# Fitting a minibinder to a DUF5619 domain

A tryptophan sits on a strand of the target, a DUF5619 domain-containing protein from an unclassified Cellulosilyticum, and a loop of a 64-residue minibinder rests against it. Every structure and binding effect described here is inferred by computation rather than observed.

Target sequence: MIDKEMFELIKSVEPGANIEIDIKALDGLITLIGKYKGGLQQEGFYNPKSGGWSCYESEGWEPCYEFYFQEEGKRKIYIMQIGWKVEAIRIIK

Starting binder: EDFEFENLSPRPLTPRSVRRILRAAGIRVRGPVFIYVRPDRNDAIVTVDGRQYTIDLYADGLRR

Modelled complex:
């Protein structure tokens, strides 16, 4: 999914909803299931080639969209970033 | 009762980030937040309201 599609999808979701997310890892994509914990907002910009962050917009930099996520069955909370780590989001019932 | 916390965002932690991740775990946060980043351990120690928490910083190393 592209970043804007993921952002618009999660923007419509209530905190506490169950979601499935695909995350870029060193060994490939992994899938996590858990609860969307809200807090969706843009916090600056990131460079998709390097993973650098800046509060200023520059050519080739993308919005840094963050949200909070709790993995199912675990007492673990993440700050997630769309595009840099999160590659897809799916809403589940 | 203890939560684990992990930051997968390239953005540096701020007091606001810390308040938000703790509140997402249901922890009440009232006072100032102090952040001490440990680059050699890939984490940050956070002190707030007389308690300490650790936030793992695994931007590239989630599966190491």
């Amino acid at each position: 999914m592209i970043d804007k599609e993921m952002f618009e999808l999660i923007k419509s979701v209530e905190p506490g909803a169950n979601i499935e997310i695909d995350i870029k890892a060193l060994d490939g994509l992994i899938t996590l299931i858990g609860k969307y914990k809200g807090g969706l907002q843009q916090e600056g910009f990131y460079n998709p080639k390097s993973g650098g962050w800046s509060c200023y917009e520059s050519e080739g930099w993308e919005p840094c969209y963050e949200f909070y996520f709790q993995e199912e069955g675990k007492r673990k909370i993440y700050i997630m970033q769309i595009g840099w780590k999160v590659e897809a989001i799916r809403i589940i019932k | 009762e203890d939560f684990e916390f992990e930051n997968l965002s390239p953005r540096p932690l701020t007091p606001r980030s810390v308040r938000r991740i703790l509140r997402a775990a249901g922890i009440r946060v009232r006072g100032p937040v102090f952040i001490y980043v440990r680059p050699d351990r890939n984490d940050a120690i956070v002190t707030v309201d007389g308690r300490q928490y650790t936030i793992d910083l695994y931007a590239d190393g989630l599966r190491r």

The binder's first strand pairs with the target's backbone from Arg75 to Ile79. The following loop reaches that tryptophan, Trp53, and the binder's first helix lies over target Tyr68. Each round is compared with the reference, the best design so far.

## Round 1: E1M/A24F/A59Q

With E1M/A24F/A59Q, predicted affinity decreases sharply. In the reference, the backbones of binder Glu1 and Ala24 hydrogen-bond to target Arg75 and Lys37, respectively, while binder Ala59 grazes target Trp84. The variant has no reliable binding mode. Phenylalanine may crowd the helix at position 24, but the replacements cannot be judged separately.

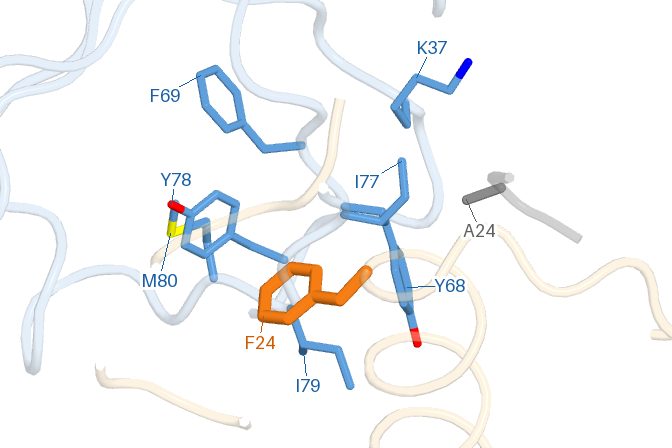
A24F overlaid on the reference pose near target Lys37, Tyr68 and Ile77, with the old side chain gray, the new one orange and target residues blue. Only one of the repeated predictions is pictured each time, with dashes for its possible hydrogen bonds; a bond that most other predictions lack is treated as absent in the text.

## Round 2: R11Q

R11Q is computed to be strongly unfavorable. Arg11, in the binder's loop, lies against target Trp53 and Glu43 and forms a salt bridge with Glu66. Glutamine is shorter and neutral, and the variant cannot be placed with confidence, which suggests that this site needs arginine's charge, reach or both.

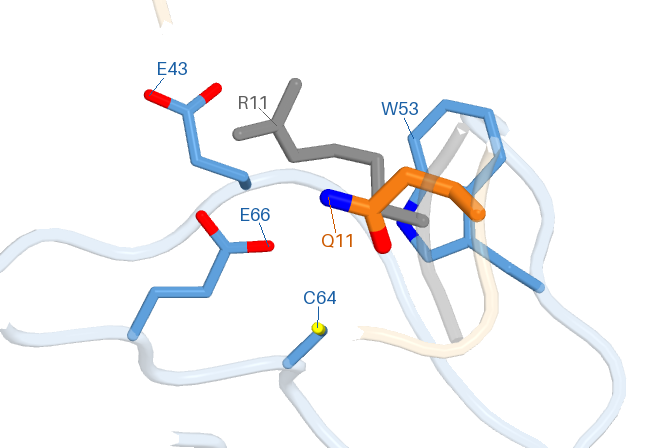
R11Q overlaid on the reference pose, with target Glu43, Trp53 and Glu66.

## Round 3: F3W

F3W is expected to enhance affinity. Phe3, just ahead of the binder's first strand, rests on target Arg75 and Ile77. Tryptophan keeps those contacts and also reaches target Gln70, so its larger ring probably helps by covering more surface. This variant becomes the reference.

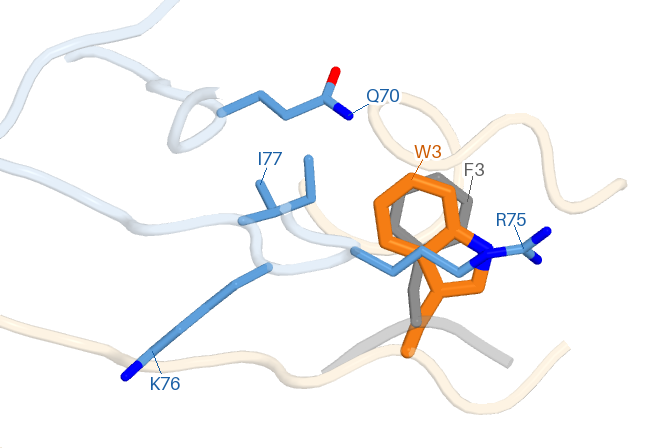
F3W with target Gln70, Arg75, Lys76 and Ile77.

## Round 4: S9D

S9D is expected to reduce affinity greatly. The binder's loop residue Ser9 hydrogen-bonds to target Glu66 and touches Gln81. No credible complex emerges with aspartate, plausibly because it trades a hydrogen-bond donor for a negative charge beside that glutamate.

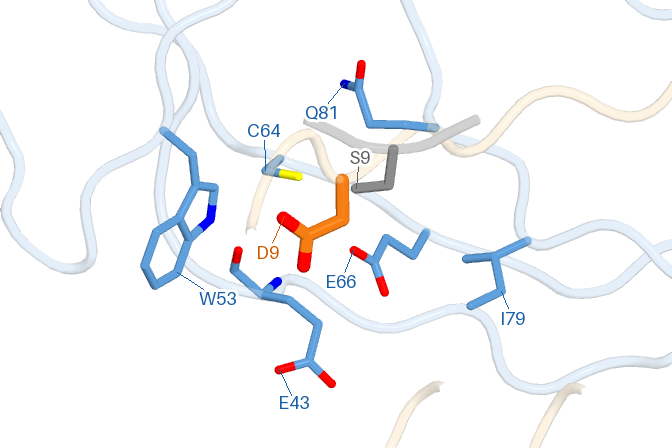
S9D superimposed on the reference pose, near target Glu66 and Gln81.

## Round 5: R11V/P12L/A59L

For R11V/P12L/A59L, predicted affinity decreases steeply. Binder Arg11 and Pro12 both lean on target Trp53, and in the current reference the backbone of binder Ala59 hydrogen-bonds to target Lys85. The variant's placement is uncertain. Valine cannot make the salt bridge to target Glu66, a likely cost given round 2, though either leucine could add to it.

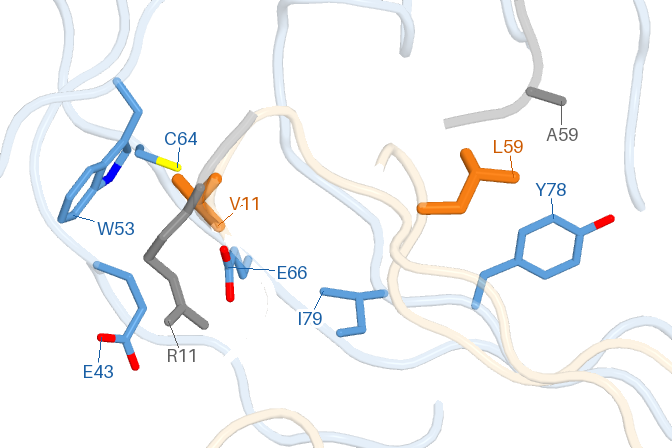
R11V and A59L overlaid on the reference pose, with target Trp53, Glu66 and Tyr78.

## Round 6: E4S/N7F/P10Q

The combination E4S/N7F/P10Q is computed to be highly unfavorable. On the binder's strand, Glu4 pairs with the backbone of target Arg75 and Ile77, and Asn7 meets target Ile79. Binder Pro10 sits against target Tyr46, Cys64 and Gln81. Altering the strand while loosening the loop may disturb their fit, but without a dependable pose the cause stays open.

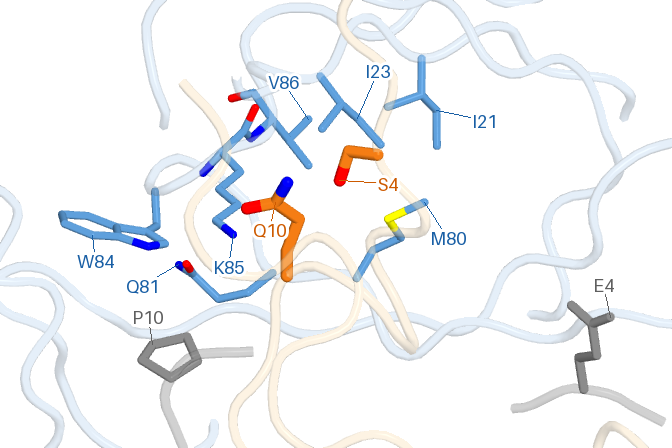
P10Q and E4S laid onto the reference pose, with target Met80, Gln81 and Trp84.

## Round 7: F5Y/L8M/R11L

F5Y/L8M/R11L is expected to reduce affinity substantially. Binder Phe5 covers target Ile77, and binder Leu8 nestles against target Tyr78 and Met80. Their replacements are fairly conservative, whereas leucine at binder position 11 removes the charge facing target Glu66. That is the natural suspect, although the variant yields no trustworthy structure to check.

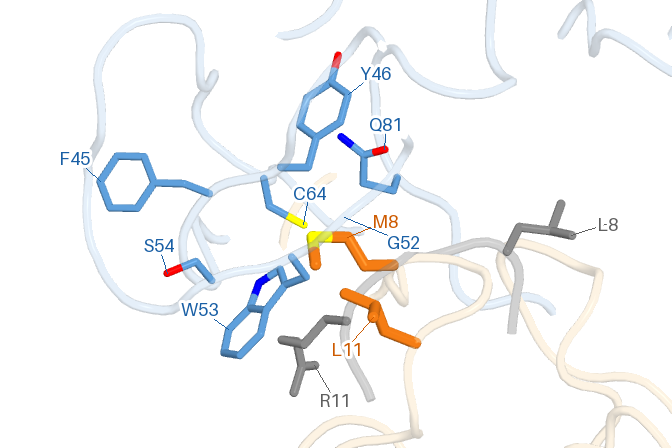
L8M and R11L overlaid on the reference pose, with target Tyr46, Trp53 and Gln81.

## Round 8: W3N/E4A/L8P

With W3N/E4A/L8P, predicted affinity decreases by a wide margin. Asparagine lacks the ring that binder Trp3 lays on the target. Proline lacks an amide hydrogen and could disrupt the backbone pairing of binder Leu8 with target Ile79. Either might explain why no convincing pose is found, and the alanine in the paired strand may contribute.

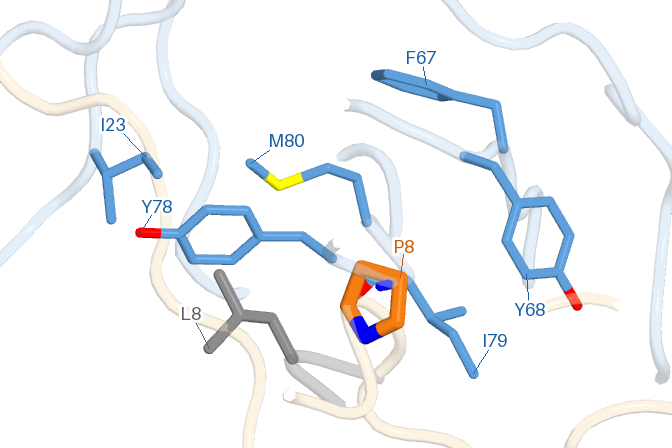
L8P superimposed on the reference pose, near target Tyr78, Ile79 and Met80.

## Round 9: R20V

R20V is computed to be very unfavorable. In the reference, Arg20 on the binder's helix hydrogen-bonds to the backbone of target Gly39 and lies against Gly39 and Tyr68. Valine touches target Ile79 instead, and the binder shifts: its Phe5, Ser9 and Pro10 lose their packing against target Ile77, Gln81 and Tyr46, respectively. A short, branched side chain seems unable to span the gap to Gly39.

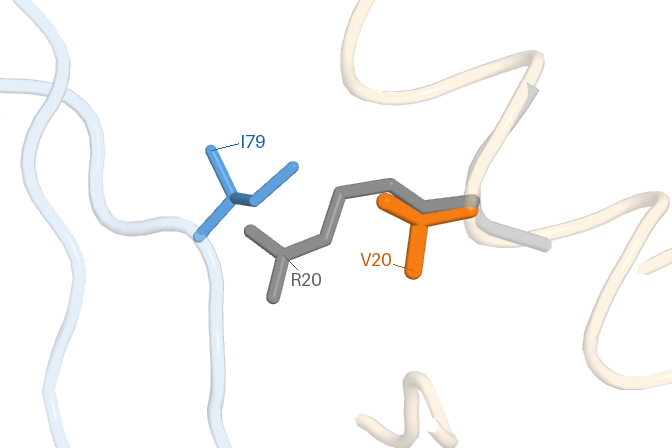
R20V with target Ile79, the old binder laid onto the new pose.

## Round 10: W3Y/R11D/G61L

W3Y/R11D/G61L is expected to reduce affinity severely. Tyrosine shrinks the binder's ring beside target Gln70, and leucine replaces a loop glycine that only brushes target Leu26 and Lys85. Aspartate at binder position 11 would face target Glu43 and Glu66, so repulsion is a reasonable guess, though no clear binding mode remains to support it.

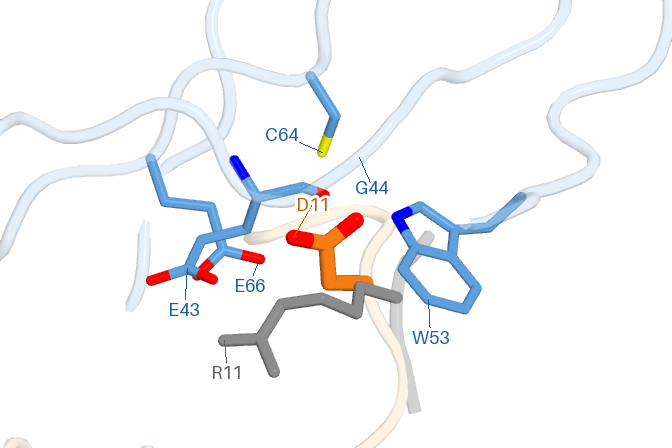
R11D overlaid on the reference pose, among target Glu43, Trp53 and Glu66.

## Round 11: N7K

With N7K, predicted affinity decreases markedly. Asn7, at the end of the binder's first strand, touches target Ile79, and the lysine variant cannot be positioned reliably. A long, charged side chain may suit that hydrophobic neighbor poorly, but this modest contact does not explain so large an effect.

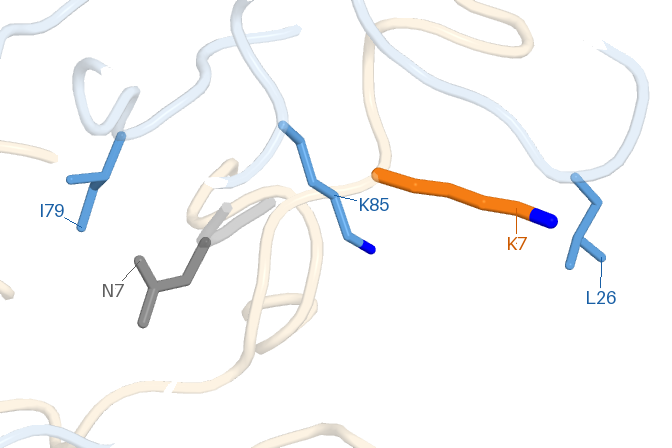
N7K laid onto the reference pose, with target Leu26, Ile79 and Lys85.

## Round 12: E1Q

E1Q leaves predicted affinity about the same. The binder's terminal Glu1 skims target Arg75, and glutamine settles more closely against it. Elsewhere, binder Ala24 gains packing with target Lys37, while binder Arg64 loses a hydrogen bond to target Tyr78. These small differences may cancel, and the replacement is not kept.

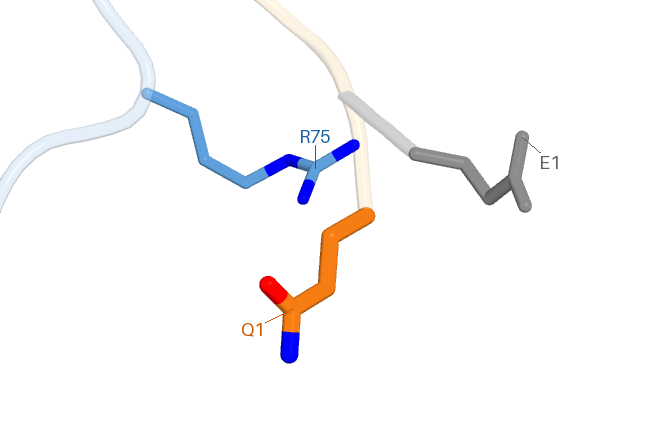
E1Q beside target Arg75.

## Round 13: E6L/P10R/R20W

With E6L/P10R/R20W, predicted affinity increases. On the binder's strand, Leu6 gives up glutamate's salt bridge to target Lys76 but keeps the backbone pairing and the packing against Lys76 and Tyr78. In the binder's loop, Arg10 leaves proline's target partners Tyr46 and Cys64, hydrogen-bonds to the backbone of Gly51 and lies against Gln81 and Trp84. Its own backbone also bonds to Gln81.

On the binder's helix, Trp20 loses arginine's hydrogen bond but spreads over target Gly38, Gly39 and Tyr68. Glycines leave the backbone exposed, which may suit a broad, flat ring. Among other adjustments, binder Ser9 gains a hydrogen bond to target Gln81, and binder Arg16 loses its salt bridge to target Glu43. No replacement can be credited alone, and all three enter the reference.

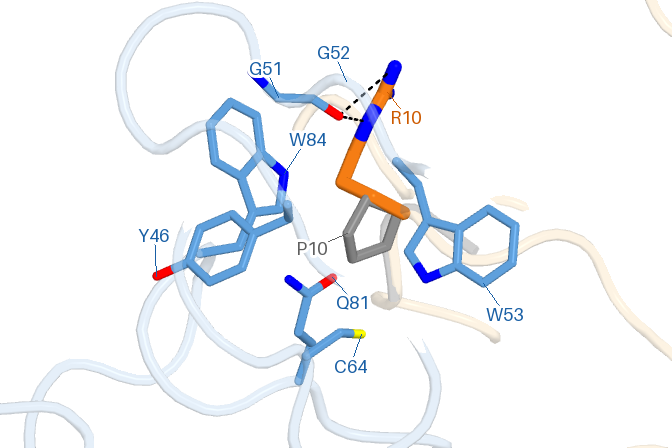
P10R with target Tyr46, Gly51, Gln81 and Trp84.

## Round 14: L8V/R11F/R64E

L8V/R11F/R64E is computed to be strongly unfavorable. Valine shortens the binder's reach toward target Tyr78 and Met80, and Glu64 puts an acid at the binder's tail, near target Asp27. Phenylalanine could in principle stack on target Trp53 but cannot pair its charge with Glu66 as arginine does, having none. The pose is unresolved, and any of these changes may matter.

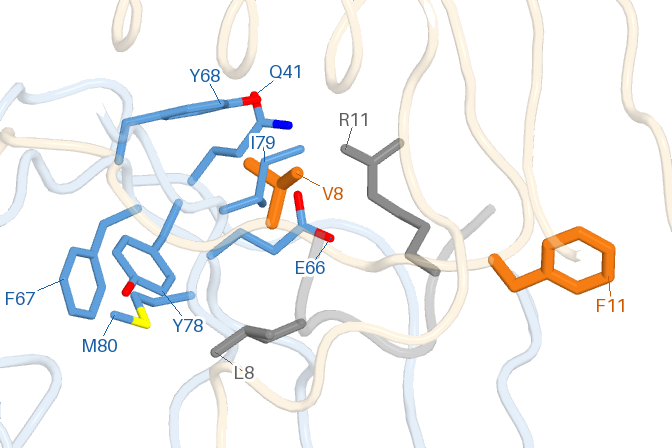
R11F and L8V overlaid on the reference pose, with target Glu66, Tyr78 and Met80.

## Round 15: E4D/R10E/S17E

For E4D/R10E/S17E, predicted affinity decreases greatly. Aspartate generally suits strands poorly, and glutamate cannot donate the hydrogen bond that binder Arg10 gives target Gly51. Replacing Ser17 on the binder's helix also brings charge close to target Tyr68 and Ile79. Each is a possible cause, with no reliable complex to distinguish them.

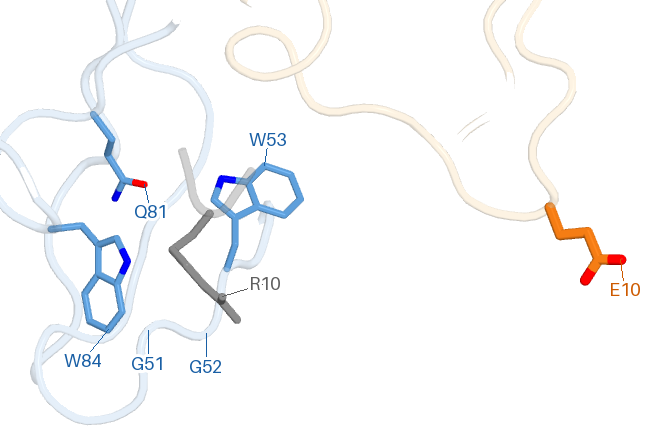
R10E superimposed on the reference pose, near target Gly51, Gln81 and Trp84.

## Round 16: R10M/L13V/R16K

R10M/L13V/R16K is expected to reduce affinity sharply. Methionine cannot reproduce binder Arg10's side-chain bond to target Gly51, and lysine may miss binder Arg16's bond to target Gln41. Binder Leu13 makes only glancing contact with target Ile79. Lost hydrogen bonds are a tentative explanation, since the variant's position is uncertain.

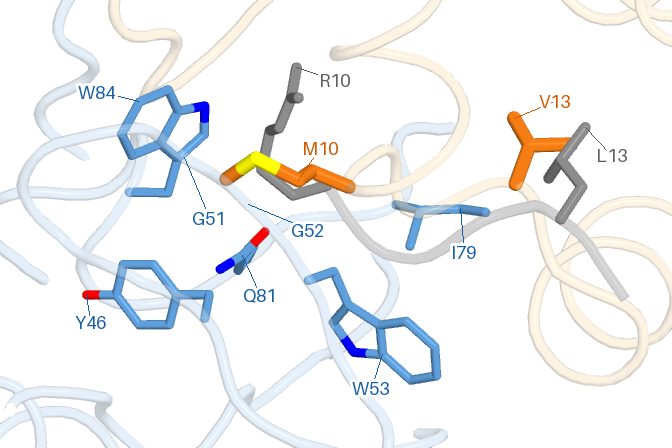
R10M and L13V overlaid on the reference pose, with target Gly51, Ile79 and Trp84.

## The resulting design

The best design overall comes from round 13 and carries F3W/E6L/P10R/R20W. Its predicted affinity exceeds that of the starting binder, and its interface is modelled with confidence.

Final binder: EDWEFLNLSRRPLTPRSVRWILRAAGIRVRGPVFIYVRPDRNDAIVTVDGRQYTIDLYADGLRR

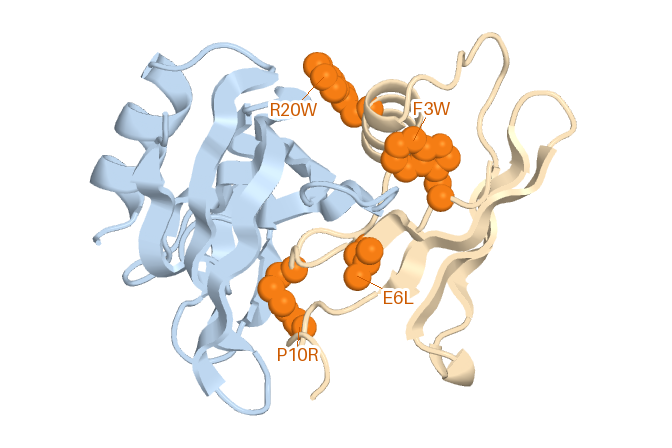
The whole final complex, with the target pale blue, the binder pale orange and side chains that differ from the start as orange spheres.

## What this target wants from a binder

The predictions favor a binder whose residues 4 to 8 pair with the target's backbone from Arg75 to Ile79, with hydrophobic side chains at binder positions 5, 6 and 8. Just ahead of that strand, tryptophan at position 3 is the only replacement computed to help by itself.

In the binder's loop, they favor a small hydrogen-bond donor at position 9 and arginine at position 11, both facing target Glu66, with Arg11 and Pro12 resting on target Trp53. On the binder's helix, position 20 appears to need a large side chain that reaches target Gly39 and Tyr68. Binder Trp20, Arg10 and Leu6 are supported as a set.

The predictions argue against aspartate at binder position 9, lysine at 7 and valine at 20. They also argue against giving up Arg11: every variant that replaces it, alone or in combination, is expected to bind far more weakly.